Our target is a UPF0033 domain-containing protein from Sulfuracidifex: MRSEVNLVGLCCSVPQLIVYSKVKKMKDNDVLEVVVERGSSQEQDVVMVIKKFGIDLVYSDEGDLRRYVIELPKARPRGLP

And here is the antibody Fv we start from: VH: QVQLVESGGGLIQPGGSLRLSCAASGFDVSISHMSWVRQAPGKGLEWVSVITYRGSTNYADSVKGRFTISRDNSKNTLYLQMNSLRAEDTAVYYCARLLLALALFNYWGQGTLVTVSS VL: QSALTQPPSASGSPGQSVTISCTGTSSDFGGSNTVSWYQQHPGKAPKLMIYEVSRRPSGVPDRFSGSKSGNTASLTVSGLQAEDEADYYCSSGDSSLLIFVFGGGTKLTVL

Predicted complex (target, then binder):
């Protein structure tokens, strides 16, 4: 399943919470596209989530916007096989 | 900061065996999809094998039954065991990180040369 | 799975545009937009230039573009520069069957 979330104009902790929630629910072969303003706090929040989960990704620029295309293998919670 | 470094290539006679290694840094192999891709001298790219983060594997028909992809997560290293080598297996072997849902080889190593010759 | 079909060579003069084709079957292209393009200079590893038919990763010049019509994908290099002289490969794959295929490659010469 492929989904998109647009974080443009959002601030504070909201973008990080949205991305974290979306990533945590991703299943095998899911793709999440995240749109941010280049160099913004939303982008910093996306990068932080990406690093936390070790997510593989590619991104491209659309003018002042950046589109992250991410795939997450289902993460194993600590202590579970 | 993703890096992939292949090693273990060399000269081997037909029928021999060789194990290639791919040391990964900047990410965990254990939660990644990984692949081997080869390129015969003067020829194009040929997909060889894949291992998903869950451990599912597949192989190109040309190597099925002779090659085995594996990993050692504690060493963050991908392997390709090559048995019953043939002259047509002569190639530079690349290790790659795969964005599986996009069928996309996102990061590549510099390759290691395997020469199968009498 | 056969290799995807590319012309073996292409050429253009600096500043011109060149288009490289990549033809497969409906099963090669999997019904999703999975076509990618890679550039390879001599002695170097391939580098991703285009993914999902037409998307350009950050850092790839906007003179590289991709498109697809039916079972033929195209890479267009506009404003040709000397550093564009390289081999170019298309690829596709089926993520459910875990089968991946490359095109035969196109040698691009800048005249």

H: marks the heavy chain, L: the light chain, and target residues have no prefix. Numbering runs sequentially along each chain.

The site combines a sheet with neighbouring loops. CDR-H3 lies across the strands bearing V58 and E71, with H:R97 pairing with D56. CDR-H2 meets D28, P73 and K74, while the light chain reaches R2, E33 and Y59 through D61. Every structure and effect you'll hear about comes from comparing computer predictions, and none is measured.

## Mutant 1

Given H:H33Y+H:L99M+H:A101M, the variant is expected to outbind the starting design. In CDR-H1, tyrosine rests against E71, which histidine only grazed. In CDR-H3, H:M99 trades contact with E71 for I70, and H:M101 keeps its backbone hydrogen bond to E71 while spreading over N29 and V31. Flexible methionines plausibly fill this surface well, though we can't divide the credit. We keep all three.

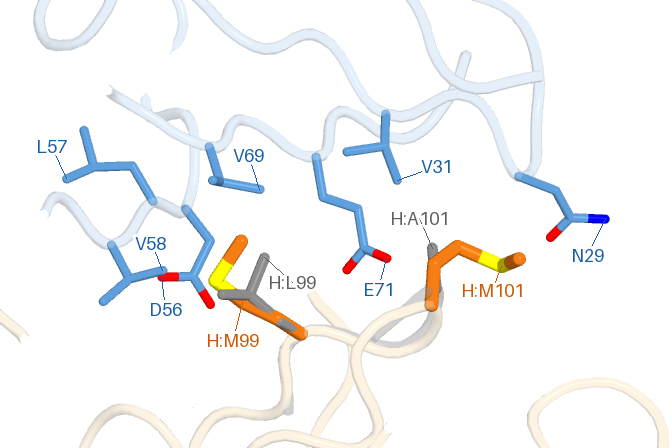
Here are H:L99M and H:A101M near V31, V58 and E71, with old side chains gray, new ones orange and target residues blue. These views use one predicted model apiece and draw its polar contacts as dashes; the discussion ignores those that don't recur across predictions.

## Mutant 2

The sequence containing H:L98D+H:M99L+H:M101P is predicted to bind far more loosely than the best design so far, and can't be placed reliably on the target. Proline lacks a backbone NH, which could cost position 101 its bond to E71. Aspartate also brings negative charge near D56 and E71, which H:L98 only brushed.

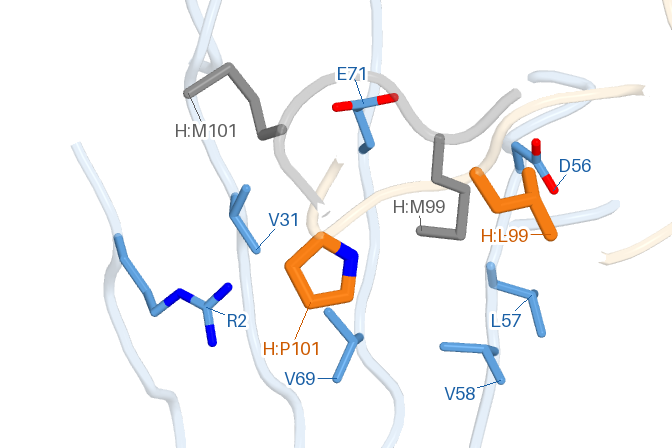
H:M99L and H:M101P are overlaid on the earlier design's pose, near V31, V58 and E71.

## Mutant 3

If I had to sum up the prediction for H:M99E+H:L104M+L:Y51D, it'd be much worse. No dependable binding geometry emerges. All three original residues lie against V58, so I suspect we've put two carboxylates where the target wants nonpolar cover, one of them beside acidic D56.

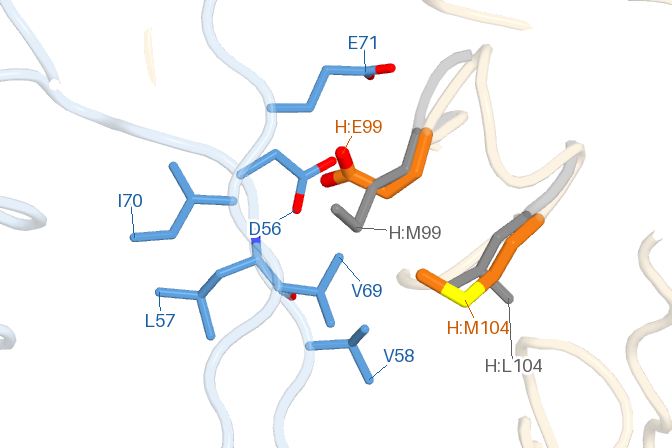
H:M99E and H:L104M are superimposed on the earlier pose, beside D56, V58 and I70.

## Mutant 4

If the binder takes on H:Y33F+L:Y51N+L:S58N, its engagement will likely be severely impaired. The pose becomes uncertain, so we have only the old contacts to go on. Framework residue L:Y51 covered V58 and S60, and L:S58 hydrogen-bonded to Y59, D61 and R66. Losing the ring over V58 is one plausible cause.

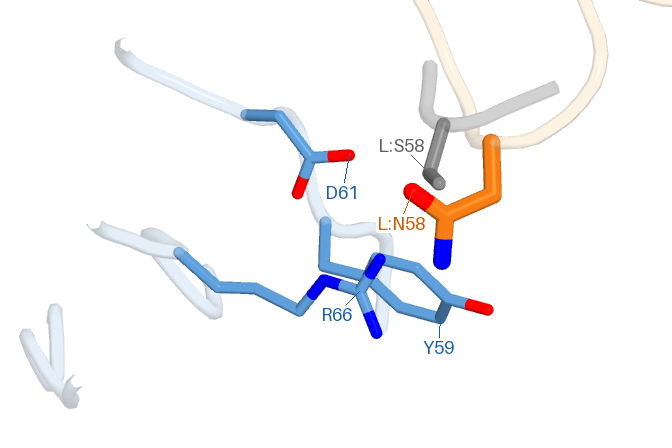
L:S58N is placed on the earlier pose, next to Y59, D61 and R66.

## Mutant 5

The binder bearing H:Y53N+L:Y51F+L:S58G is modelled to engage more tightly than the best design so far. H:N53 preserves the hydrogen bonds to D28 and the K74 backbone with less bulk. L:F51 gives up the bond to S60 but adds packing against Y59, and L:R55 now bonds to S60. L:G58 retains just the backbone pairing with Y59.

So these larger side chains and hydroxyls seem dispensable, although the contacts don't clearly explain the gain. All three substitutions carry forward.

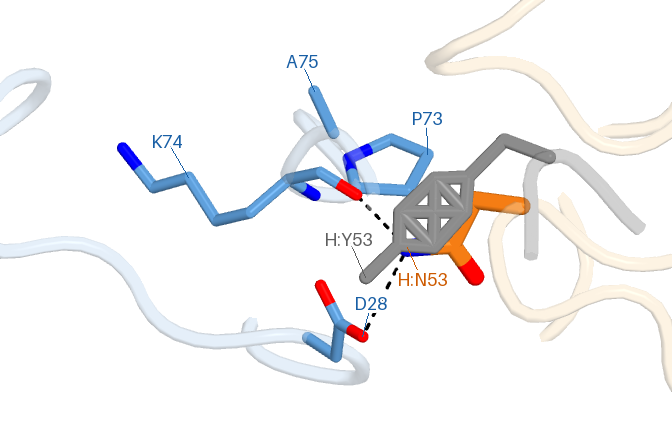
H:Y53N is shown with D28, P73, K74 and A75.

## Mutant 6

The forecast for H:M99I+H:M101L+L:R55K: a large setback. H:I99 loses methionine's contacts with L57, V69 and I70, perhaps because a shorter, branched chain can't reach along the sheet. H:L101 preserves the existing contacts. L:K55 keeps the salt bridge to E33 but drops the bond to S60.

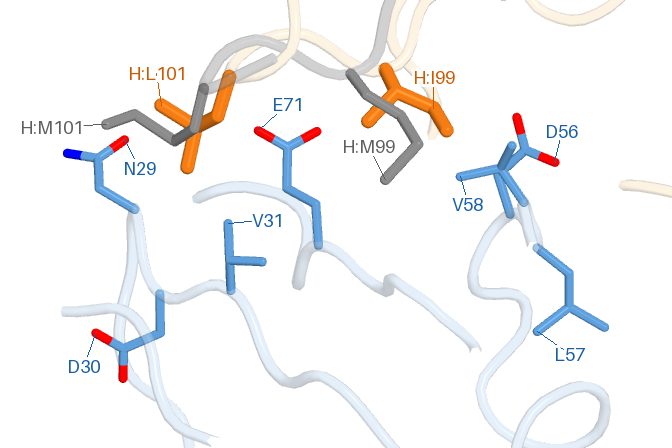
H:M99I and H:M101L appear with V31, L57, V58 and E71.

## Mutant 7

With H:N53E+H:N106V+L:F51V, we expect binding to fall far short of the best design so far, and no trustworthy pose remains. Glutamate would face acidic D28, inviting repulsion. H:V106 can't make asparagine's side-chain hydrogen bonds around D56 and L57, and L:V51 offers less cover for V58. Any of these could contribute.

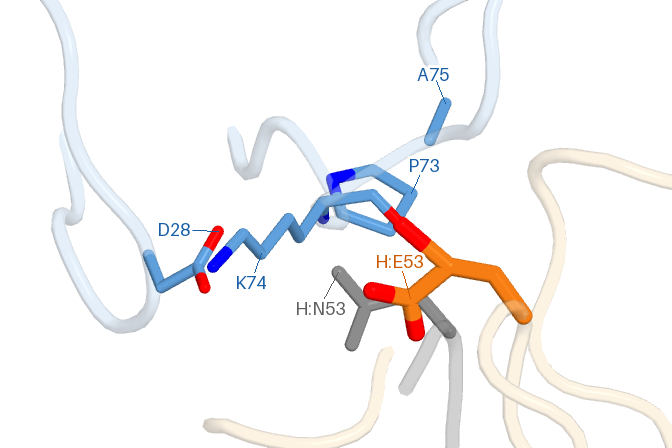
H:N53E is drawn with D28, P73 and K74.

## Mutant 8

The sequence containing H:Y33K+H:N53K+L:G58N binds much more loosely in the prediction. Yet the lysines form salt bridges, H:K33 with E71 and H:K53 with D28, and L:N58 adds contact with Y59. Look at what goes: both heavy-chain positions leave P73, the bonds to N29 and K74 vanish, and CDR-H3 loses packing on I70 and V58. Charge pairing apparently can't replace that fit.

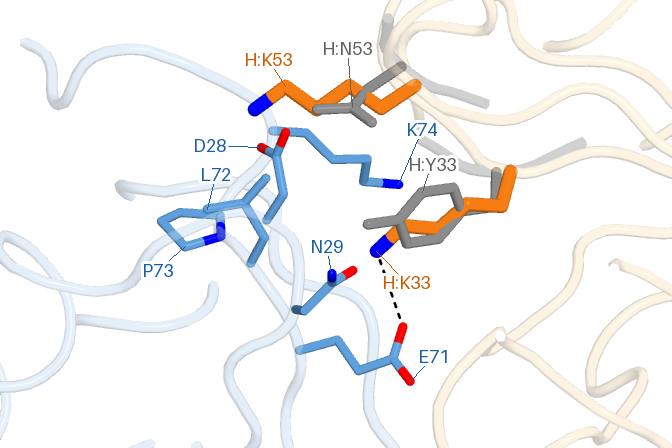
H:N53K and H:Y33K are shown among D28, N29, E71 and P73.

## Mutant 9

In a word, my prediction for H:I31T+H:N106Y+L:E52K is neutral. H:T31 still lies against K74 and A75. H:Y106 keeps a hydrogen bond to D56 and exchanges the L57 bond for packing on V58. L:K52 switches salt-bridge partners from R2 to E33, while sitting near R2's like charge. H:R97 and H:M99 lose some contact around D56. Gains and losses may cancel, and we keep none of these substitutions.

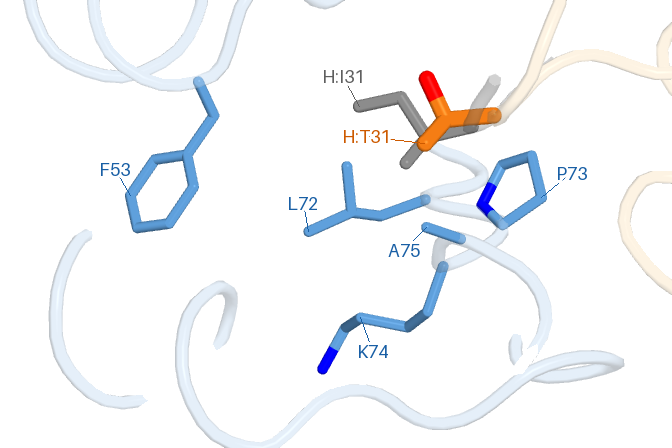
H:I31T is shown beside L72, K74 and A75.

## Mutant 10

Should the binder take on H:N53Y+H:M99L+H:M101R, its engagement will likely suffer badly. The first two restore starting residues. Here H:Y53 misses the K74 backbone bond, and H:L99 no longer reaches V69 or I70. H:R101 adds a bond to the N29 backbone, but H:L104 comes away from V58. Again, thinner nonpolar packing may be the cost.

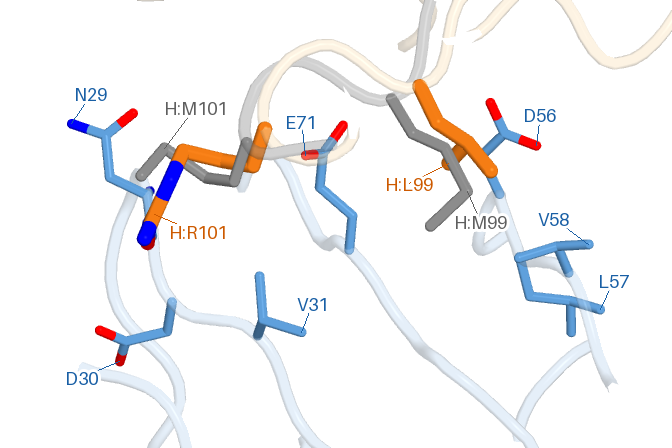
H:M99L and H:M101R are drawn with N29, V31, V58 and E71.

## Mutant 11

The binder bearing H:S32V+H:Y33Q+H:M101T is computed to engage far less tightly than the best design so far. Position 32 stays marginal. H:Q33 gives up N29 and P73 and hardly meets E71, while H:T101 gains a bond to E71 but leaves N29. H:N53 also shifts from D28 and P73 toward K74, suggesting that the hold on these loops has slipped.

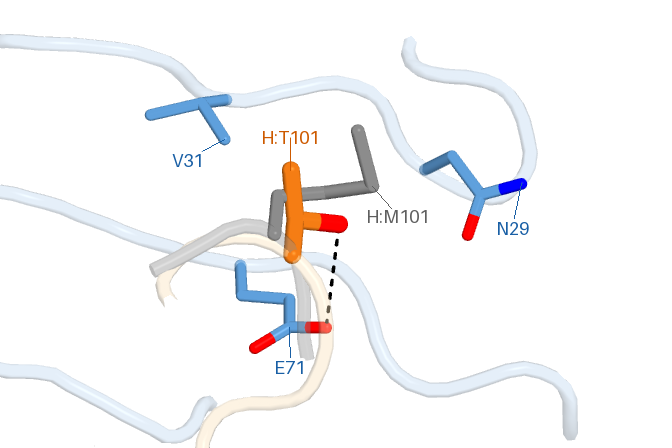
H:M101T is shown with N29, V31 and E71.

## Mutant 12

The predicted verdict on H:Y33F+H:L100F+L:R56F: a major setback. H:F33 lacks the hydroxyl that bonded to N29 and makes no lasting contact at all, so that hydroxyl may help seat the ring. H:F100 retains the backbone bond to E71, and L:F56 stays peripheral. Contacts with D28, I70 and V58 are lost elsewhere, so we can't blame the hydroxyl alone.

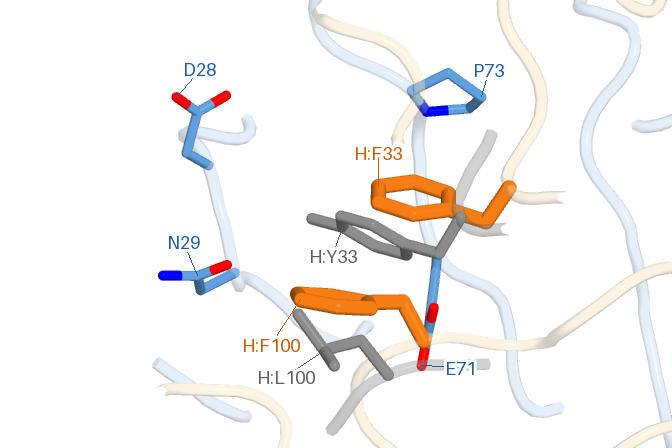
H:Y33F and H:L100F appear with N29, E71 and P73.

## Mutant 13

Given H:I31M+L:T34Y+L:R56I, the variant is expected to surpass the best design so far in binding. H:M31 keeps A75 and trades K74 for nonpolar L72. In CDR-L1, L:Y34 hydrogen-bonds to R2, where threonine had no stable contact. L:I56, like the arginine before it, only skims Y59 through D61. The added reach at H:31 and L:34 is the likeliest explanation, and all three substitutions stay.

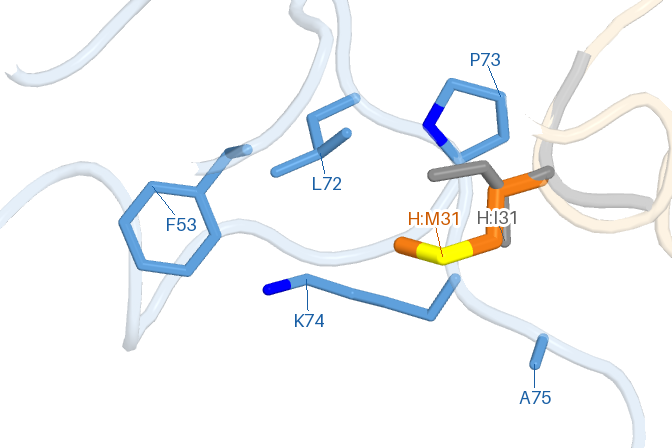
H:I31M is drawn beside L72, K74 and A75.

## Mutant 14

The sequence containing H:L104D+H:N106D+L:F51Y should, by prediction, bind far more loosely, with no convincing placement on the target. Earlier designs accommodated L:Y51, so suspicion falls on the aspartates. One replaces a leucine resting on V58, and the other brings negative charge to D56.

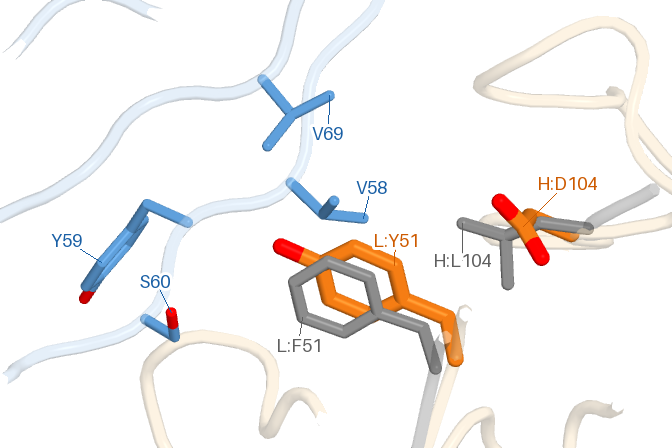
L:F51Y and H:L104D are overlaid on the earlier pose, near V58, Y59 and S60.

## Mutant 15

Summing up H:N106I+L:F51W+L:R55Y, I'd predict much worse binding. The pose is again unresolved. H:I106 has no side-chain donor for D56, L:Y55 can't form the salt bridge to E33, and tryptophan may crowd the surface around V58 and S60. We can't separate these possibilities.

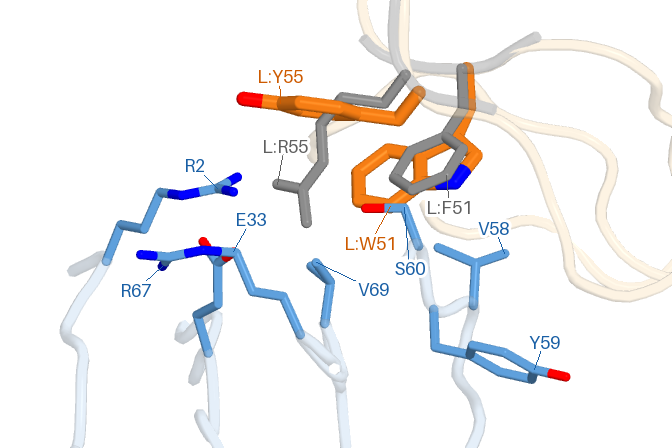
L:R55Y and L:F51W are laid onto the earlier pose, near E33, V58 and S60.

## Mutant 16

If the binder takes on H:F27Y+H:S30D+L:P57I, its engagement will likely be about the same. These positions sit at the rim. H:Y27 has no consistent contact, and H:D30, like serine, only brushes K74 and A75. L:I57 gains packing on V58, with small rearrangements nearby but no net benefit. We leave these out.

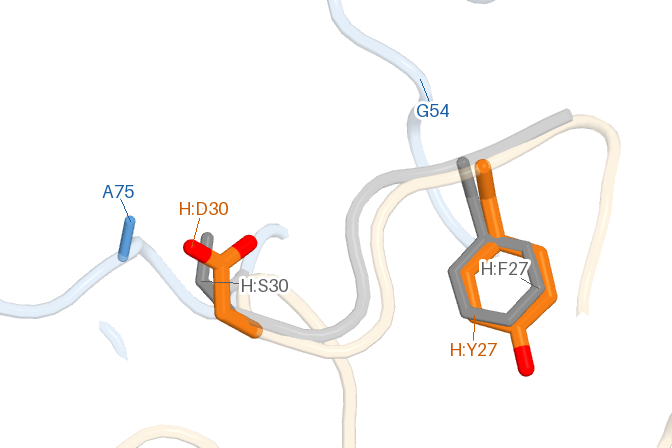
H:S30D and H:F27Y are shown with G54 and A75.

## What this target wants

The best design overall is mutant 13, which includes the substitutions from mutants 1 and 5 and is predicted to bind far better than the start.

Here is its sequence: VH: QVQLVESGGGLIQPGGSLRLSCAASGFDVSMSYMSWVRQAPGKGLEWVSVITNRGSTNYADSVKGRFTISRDNSKNTLYLQMNSLRAEDTAVYYCARLMLMLALFNYWGQGTLVTVSS VL: QSALTQPPSASGSPGQSVTISCTGTSSDFGGSNYVSWYQQHPGKAPKLMIFEVSRIPGGVPDRFSGSKSGNTASLTVSGLQAEDEADYYCSSGDSSLLIFVFGGGTKLTVL

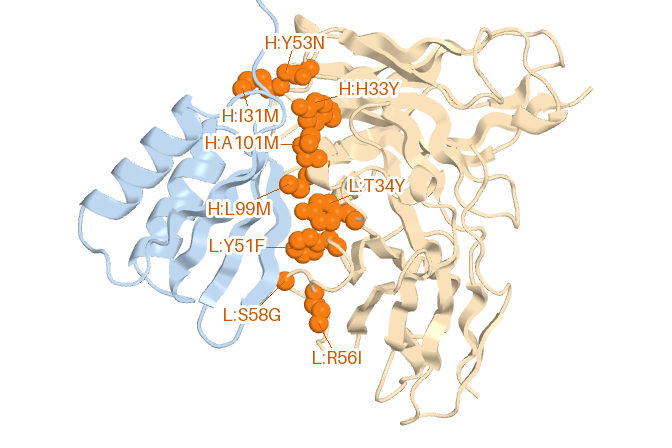
The whole final complex has the target in pale blue, the binder in pale orange and the side chains changed from the start as orange spheres.

Substitutions always came in groups, so these preferences are inferences. At the centre, the predictions favor nonpolar cover for the sheet: methionine at H:99 reaching I70, methionine at H:101 over V31, and H:L102, H:L104 and L:F51 covering V69 and V58. The backbone at H:100 and H:101 bonds to E71.

Around that centre, they favor well-placed polar groups. H:Y33 bonds to N29, compact H:N53 links D28 and K74, and H:106 suits a donor for D56, either asparagine or tyrosine. Salt bridges join H:R54 to D28, H:R97 to D56 and L:R55 to E33. At the edges, H:M31 reaches L72, L:Y34 reaches R2, and glycine suffices at L:58 for backbone pairing with Y59.

They disfavor acidic side chains facing D28, D56 or V58, proline at H:101, and replacing the ring at L:51 with something small. And be wary of trading close packing for a new salt bridge: on this target, the predictions appear to value the fit more.